# Reading substitutions in a minibinder against a Gigaspora UNC-like protein

A tyrosine on one of the target's strands stands out at this site, because it offers a binder both a backbone to pair with and an aromatic ring to lean against. The target is an UNC-like C-terminal-domain-containing protein from Gigaspora, possibly just one domain of it.

Target sequence: MITRIVKDVIKNSSESETRLIPNYALLSSGARIIPHLTSSEYVGYPDEFVKRQVLKMFNIKPTQSKPAKIVLTSNNEAGNCFCFTGTHGQLAIHLSHNIKVVSITYEHLNPTLALDPDDMRRAPKTFEIVGISVDSQEKYDEYFQLGSFDYKLDGPPAQSFEINLQNLGLLPVMKAVILKIMGNWGDDELTCLYQVKVHGYVSKKI

Starting minibinder, 72 residues: QLDVFRWPKTPEFEEFQRRALELRGRGASPAELAALFRDYLERNPEALEEYRRHRGSEAFARFMEPFAPPLP

Predicted structure:
Amino acid sequence: MITRIVKDVIKNSSESETRLIPNYALLSSGARIIPHLTSSEYVGYPDEFVKRQVLKMFNIKPTQSKPAKIVLTSNNEAGNCFCFTGTHGQLAIHLSHNIKVVSITYEHLNPTLALDPDDMRRAPKTFEIVGISVDSQEKYDEYFQLGSFDYKLDGPPAQSFEINLQNLGLLPVMKAVILKIMGNWGDDELTCLYQVKVHGYVSKKI
Amino acid sequence: QLDVFRWPKTPEFEEFQRRALELRGRGASPAELAALFRDYLERNPEALEEYRRHRGSEAFARFMEPFAPPLP
Repeated sequence: MITRIVKDVIKNSSESETRLIPNYALLSSGARIIPHLTSSEYVGYPDEFVKRQVLKMFNIKPTQSKPAKIVLTSNNEAGNCFCFTGTHGQLAIHLSHNIKVVSITYEHLNPTLALDPDDMRRAPKTFEIVGISVDSQEKYDEYFQLGSFDYKLDGPPAQSFEINLQNLGLLPVMKAVILKIMGNWGDDELTCLYQVKVHGYVSKKI
Repeated sequence: QLDVFRWPKTPEFEEFQRRALELRGRGASPAELAALFRDYLERNPEALEEYRRHRGSEAFARFMEPFAPPLP
């Protein structure tokens, strides 16, 4: 009886703790998108000139993606997402602080808020996290594979993924992370990202 | 074991990556992306040297996948 009550409190606290834990991928805190490591924004017409004139003529709006920086915000209403073409792409974040990365949270649109089944099919499925460390020589970037994960469409909208490496003390301080998407939940045309959070410990000693 | 590699931090590499992602987003073929990568390496001897060090590395291949296919 007491064990069941404690389990429920811990479960609910875990979700609350994610909301109360500092996020180093917040736009308002100084995090920024790294354009040369981020997939191009999805555009809904294949022929820009001709197709654009036809769409304007009939007042037809293309499928809309928001700029990648939307992923660094808490605007998780339907349509407030960054999309790229196909099932493979990536998003790179220059973190607001140099941190030892502990976990990453991905939050997709809550299915109860979806206006279209395609909103959920566009969710990422398999993804990898790559960290970019501060190079003490500043002539090289070092890239670290931090793990591979699956976002579960039938799980909670916000899911956290721990960087659970056997090399706990060996992980360097990261200045940036890359979220590499390797598949989605059934839309062959585009994949959409809503919010990414990055958690860890700020390092004052280099 | 940490899966890690390093690469020279240059504006030329950043420009290559940006161009490759643009082309990929517009449906460029693997051959077009390979040509872009070869051109970058030919113009950047330090990068070519690093590429030779990383041939056959799974970490490097995974990192490079959105920018270029493996060169022959």

Nothing here is measured in a lab: both the structures and the effect of each substitution are computed predictions.

That tyrosine is Y143. In the starting model, binder residues 3 to 9 run alongside target residues 139 to 145, joined by backbone hydrogen bonds. The binder's first helix lies against the target loop from H36 to S40, and its fourth helix reaches target Q90, E128, Y143 and K180. Each mutant is built on, and compared with, the best design so far.

## F5M + E14K + R18Y + F63L

Binder F5, on the strand, and F63, on the fourth helix, both touch target Y143. E14 and R18, on the first helix, rest against target H36. If these substitutions were made, binding would probably be severely compromised.

M5 keeps its backbone bond but loses the packing against target Y143, while K14, Y18 and L63 still reach their old partners. Binder D3 and L21 also lose hydrogen bonds to target Q145 and S40. Removing aromatic rings around the tyrosine may be the cost, but no substitution is isolated. The starting design stays.

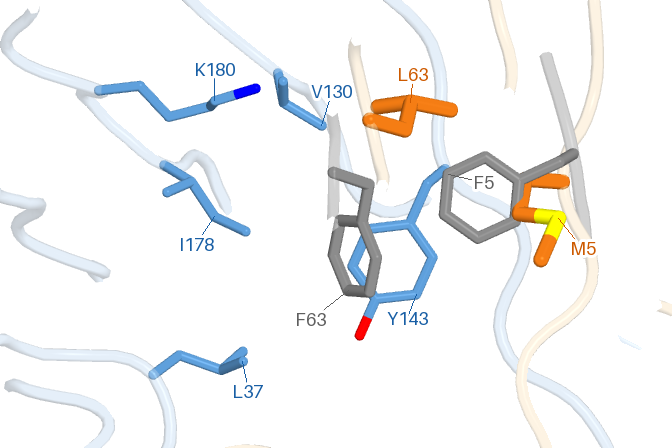
F63L and F5M near target L37, V130 and Y143, with old side chains in gray, new ones in orange and target residues in blue. In every panel, a dashed line is a polar contact in that particular model; only those that persist from model to model count as bonds in the text.

## W7F

On the binder strand, W7 makes a backbone hydrogen bond with target D141. The W7F change is predicted to be neutral for binding and is not kept. F7 makes the same bond, which suggests that the pairing does not need the large indole ring.

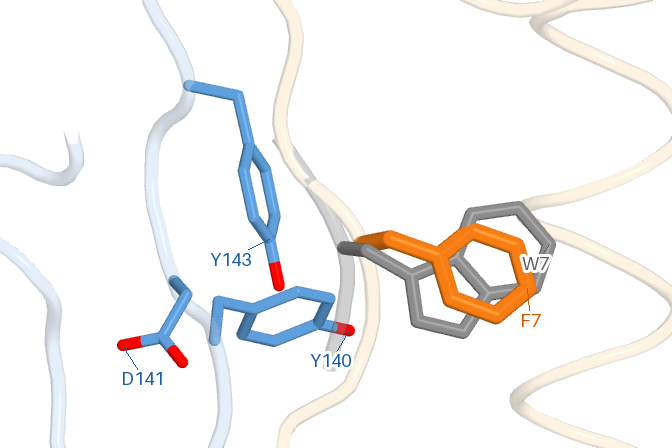
W7F beside target Y140, D141 and Y143.

## A61R

Binder A61 sits on the fourth helix without a consistent partner on the target. With A61R in place, the target is predicted to be engaged about as well as before. The much longer arginine finds no partner either, which probably explains the result. Alanine stays.

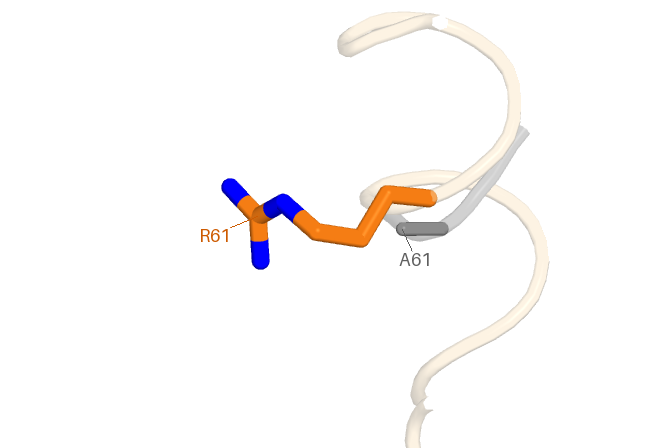
A61R, with no target residue near enough to draw.

## P8M

Binder P8 lies against target Y140 at the end of the binder strand. For the P8M mutant, predicted binding deteriorates sharply, so proline is retained.

The binder can no longer be placed reliably, leaving no new contacts to interpret. Proline restricts the backbone and stacks well on aromatic rings, and a flexible methionine may give up both advantages.

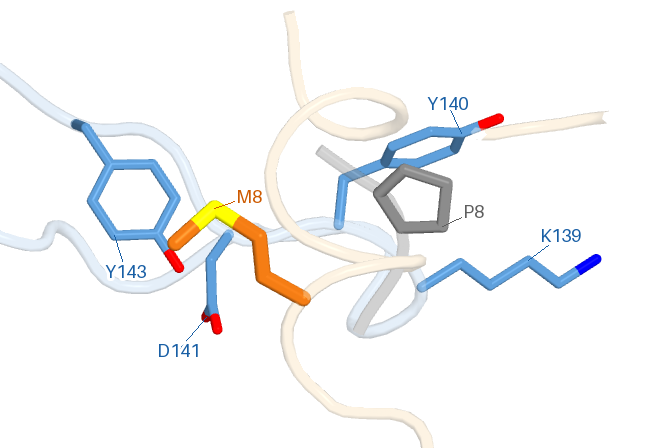
P8M laid onto the earlier design's pose, near target K139, Y140, D141 and Y143.

## L21V + E50T + R62Y + F63L

Binder L21, on the first helix, touches target L37 and T38 and hydrogen-bonds to S40. E50, on the third, meets target Y140. On the fourth, R62 forms a salt bridge with target E128, and F63 touches target Y143. Consider this combination, which is expected to worsen binding greatly.

V21 touches target L37 and S39 but loses T38 and S40, and T50 leaves the interface. Y62 lies against target E128 without a charge to pair with it, while L63 touches target V130 and Y143. Any of the losses could contribute, and the set is dropped.

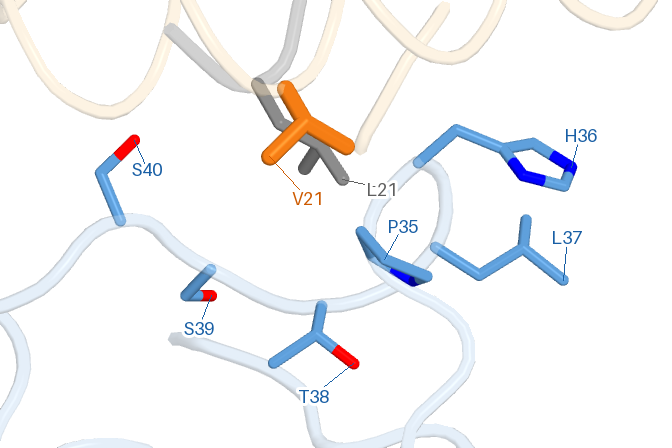
L21V against the target stretch from P35 to S40.

## Q17A

Binder Q17, on the first helix, leans on target H36. The affinity prediction for Q17A comes back up, making this the best design so far.

A17 still touches the histidine. Binder F13 now reaches target H36 and L37, and binder E46 gains a salt bridge with target K139, although binder L2 loses target N167. A smaller side chain plausibly lets the helix settle against the loop, and alanine also favors helical structure.

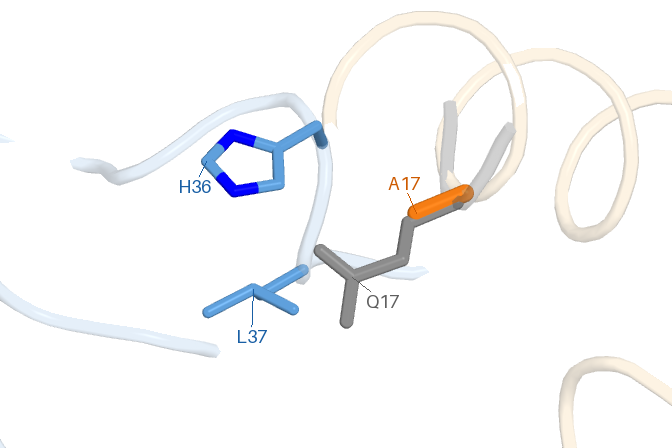
Q17A next to target H36 and L37.

## R6F + W7H + L21F + E22Q

On the binder strand, R6 touches target Y140 and W7 pairs with target D141. On the first helix, L21 meets target L37 and T38, and E22 grazes target S40. If these substitutions were made, binding would be expected to suffer badly.

The contacts do not explain why. F6 and H7 keep their partners, F21 spreads over more of the loop, and both F21 and Q22 hydrogen-bond to target S40. The design with Q17A alone carries on.

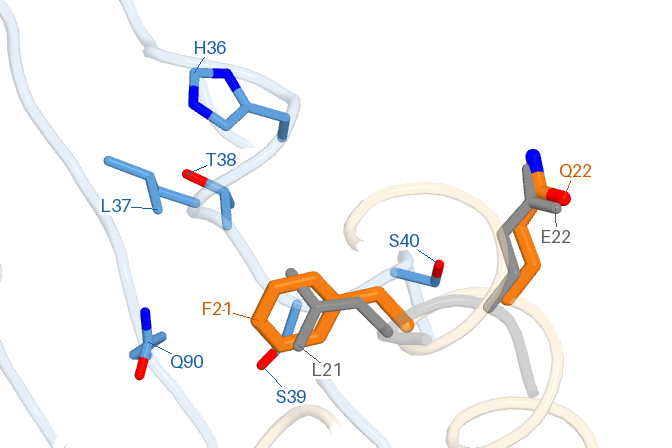
L21F and E22Q beside target H36 to S40 and Q90.

## D3Q

Just before the binder strand, D3 pairs its backbone with target Q145. The D3Q change is neutral for computed binding and is set aside. Q3 keeps the bond and adds packing there, while binder R6 and K9 gain polar links to target Q137 and D135. Such links compete with water, so they may add little.

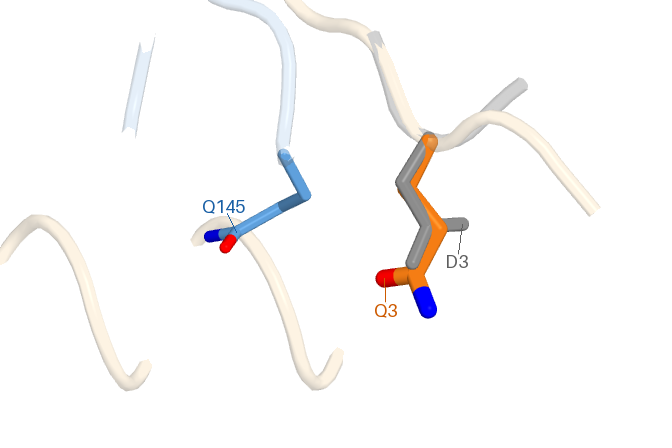
D3Q alongside target Q145.

## W7I

Binder W7 meets target D141 through the backbone. With W7I in place, modelled binding matches that of the best design so far, and tryptophan stays.

I7 preserves the bond and adds contact with target Y143. Among other small shifts, binder P66 loses target Q90. Isoleucine suits strands, but the similar result with phenylalanine suggests that the backbone does most of the work here.

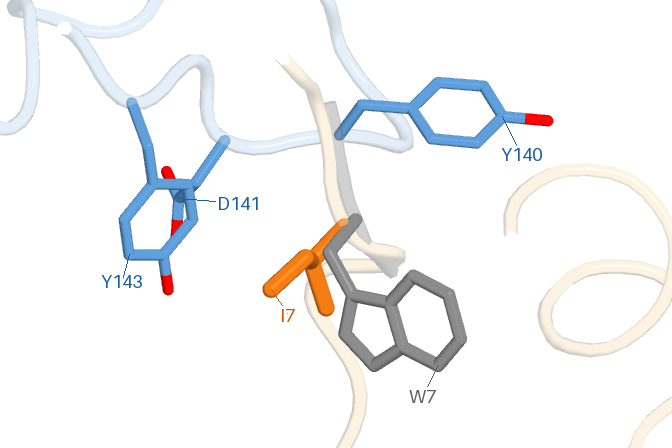
W7I beside target Y140, D141 and Y143.

## E14I + L21Y + E22K + F67L

On the binder's first helix, E14 touches target H36, L21 touches target L37 and T38, and E22 skims target S40. F67, on the fourth helix, brushes target H36, L37 and Q90. For this mutant, predicted binding falls steeply.

The binder shifts to a different pose. Y21 now lies by target F144, Q145 and L171, and K22 pairs with target E142, while I14 and L67 make little or no contact. The set probably spoils the helix's fit to its original loop, and it is discarded.

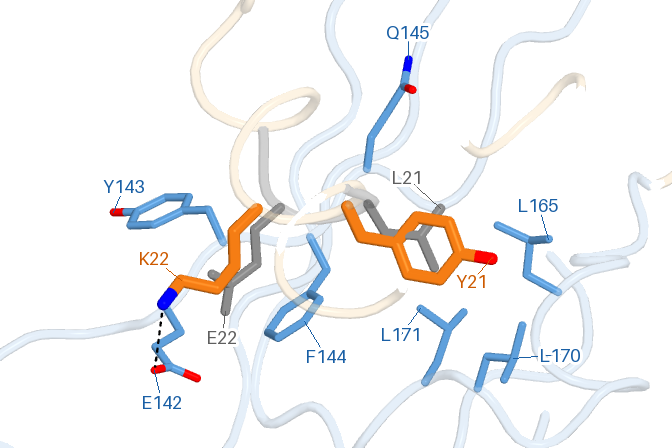
L21Y and E22K near target E142, F144, Q145 and L171, with the old binder laid onto the new pose.

## V4A + R6H + E14F + P66D

Binder strand residues V4 and R6 touch target F144 and Y140, while helical E14 and P66 touch target H36 and Q90. Consider these substitutions together, which weaken modelled binding drastically.

No dependable arrangement of the complex emerges. The strand and both of these helices are altered at once, so the cause cannot be assigned, and none of the changes is kept.

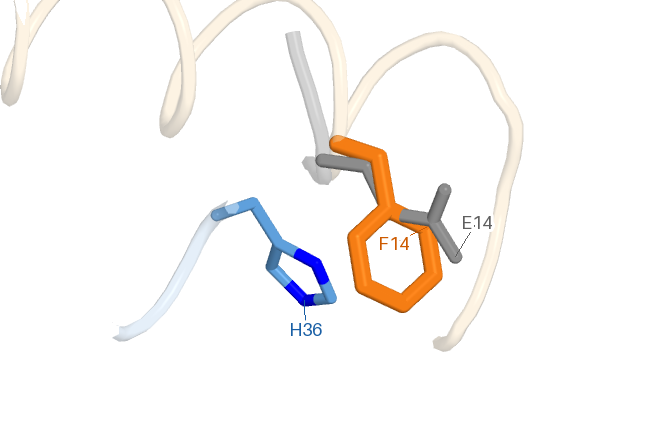
E14F laid onto the earlier design's pose, next to target H36.

## F13M

Binder F13, on the first helix, rests against target H36 and L37. The affinity prediction for F13M comes back flat, so phenylalanine remains. M13 only brushes target H36 and Y143, which suggests that the ring's contacts are dispensable and are unlikely to explain the Q17A gain by themselves.

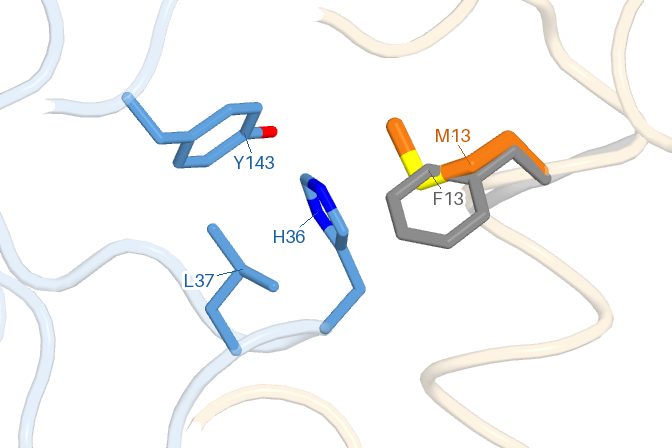
F13M near target H36, L37 and Y143.

## V4S + W7I + R26A + A61Q

On the binder strand, V4 touches target F144 and W7 pairs with target D141. R26 and A61, on the first and fourth helices, have no lasting contact. If these substitutions were made, binding would be expected to improve. All four join Q17A in the best design so far.

S4 stays against target F144 and adds a hydrogen bond to target E142. I7 adds contact with target Y143, while A26 and Q61 remain off the interface. Serine's new bond is a tempting explanation, since W7I alone is neutral, but V4S is never tested separately.

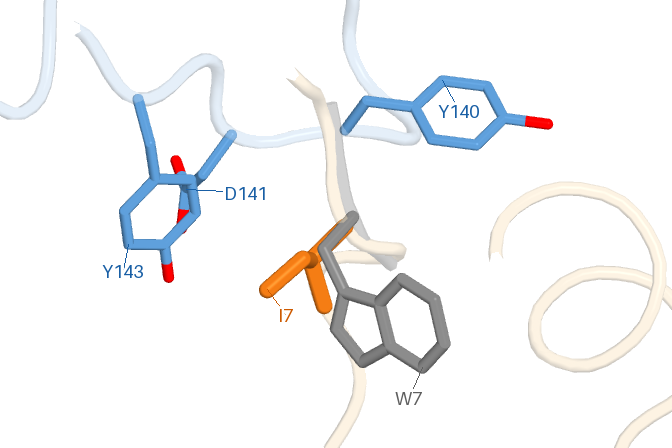
W7I in this combination, with target Y140, D141 and Y143.

## E49A

Binder E49, on the third helix, does not consistently reach the target. The E49A change is predicted to make little difference and is not adopted. A49 makes no contact either, so this charge appears unimportant to the interface.

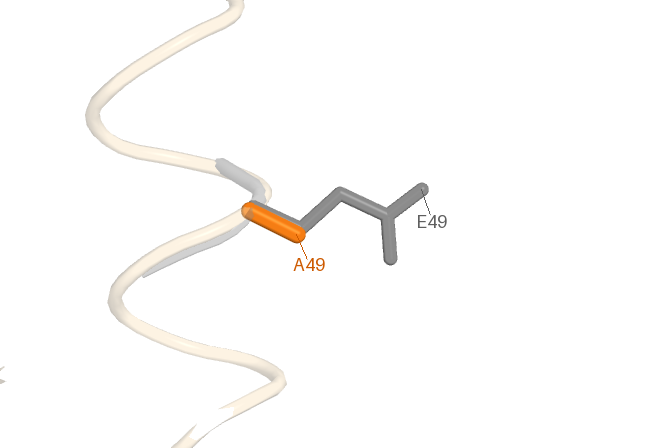
E49A, with no target residue close enough to show.

## F5L + F13G + R18L + E22R

Binder F5 pairs with and leans on target Y143. Along the first helix, F13 touches target L37, R18 touches target H36, and E22 just reaches target S40. With this set in place, predicted engagement is far worse than for the best design so far, which stands.

The binder's position becomes uncertain. Glycine may destabilize the helix, and leucine may replace the F5 ring poorly, but neither idea is tested alone.

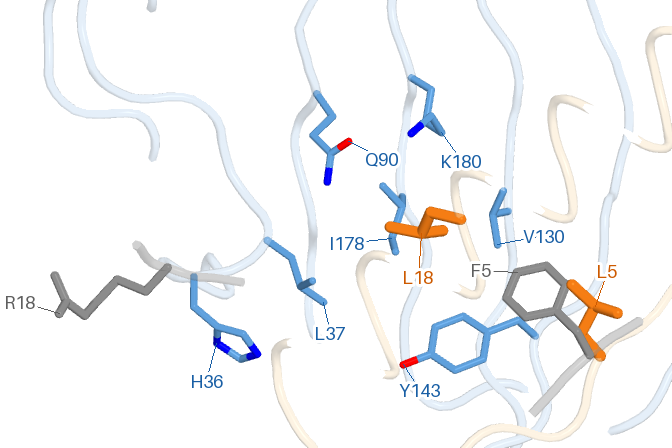
F5L and R18L with target residues including H36, L37, V130 and Y143.

## R52E

Binder R52 is another third-helix residue without a regular target partner. For the R52E mutant, predicted binding persists essentially unchanged, and arginine stays. E52 is equally uninvolved, which is probably why even a charge reversal is tolerated.

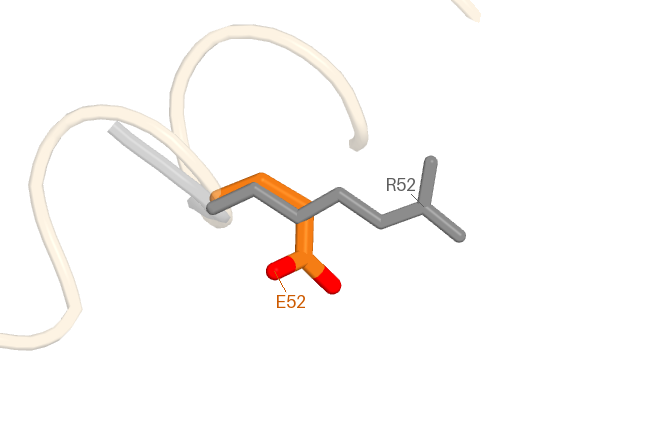
R52E, with no target residue in drawing range.

## D3Q on the updated design

Binder D3 still pairs with target Q145, now with serine as its neighbor. Consider D3Q in this setting, which tends to leave modelled binding alone and again is not kept. Q3 makes the same backbone bond, an interaction that should depend little on the side chain.

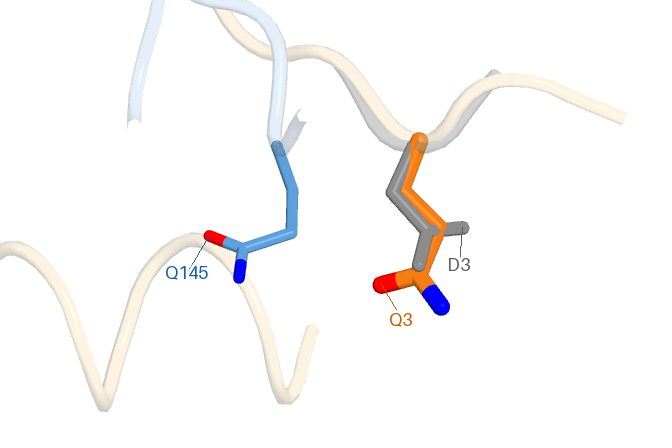
D3Q next to target Q145.

## F5L + R18Y + R62N + F67H

Binder F5 sits against target Y143, and R18 against target H36. On the fourth helix, R62 links to target E128 and K180, and F67 touches target L37. The affinity prediction comes back sharply down, and the set is rejected.

There is no trustworthy pose to inspect. Every mutant that changes F5 and R18 fares badly, but they always change together and with other positions. Here asparagine also removes the charge needed for the salt bridge.

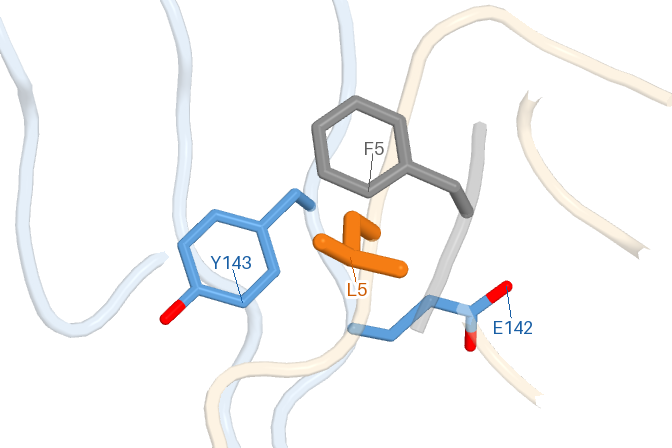
F5L laid onto the earlier design's pose, near target E142 and Y143.

## The resulting design

The best design overall is V4S + W7I + Q17A + R26A + A61Q. It is predicted to bind better than the start, and its interface is modelled with confidence.

Final sequence: QLDSFRIPKTPEFEEFARRALELRGAGASPAELAALFRDYLERNPEALEEYRRHRGSEAFQRFMEPFAPPLP

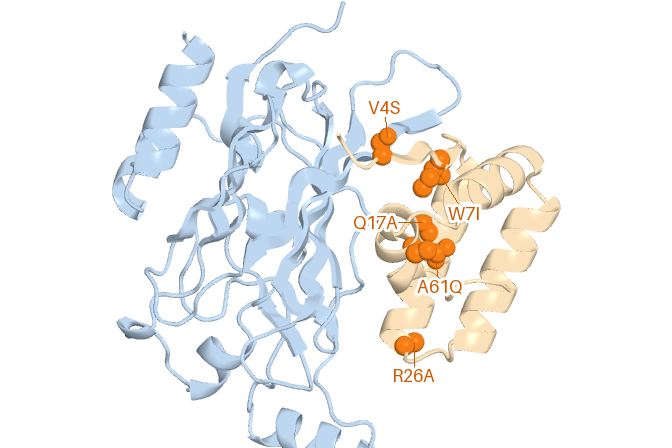
The final complex, with the target in pale blue, the binder in pale orange and side chains that differ from the start as orange spheres.

## What this target wants from a binder

The predictions favor a paired strand, with binder positions 3, 5, 7 and 9 bonded to the backbone of target Q145, Y143, D141 and K139. Position 3 accepts aspartate or glutamine, and position 7 accepts tryptophan, phenylalanine or isoleucine. Keep proline at 8, against target Y140, since P8M alone causes a large predicted loss. Serine at 4 can reach target E142, though its support comes only from a combination.

Against the target's H36 loop, the predictions favor a small alanine over glutamine at binder position 17. The best design also retains leucine at 21, E14 and R18 by the histidine, aromatic F5 and F63 around target Y143, and positively charged R62 opposite target E128. Evidence for these comes from grouped substitutions, so treat them as sensible defaults.

Binder positions 49, 52 and 61 lie off the interface and tolerate the changes tried. Avoid replacing several interface side chains across the strand and helices at once, and do not assume that a bulkier residue with more contacts will improve predicted binding.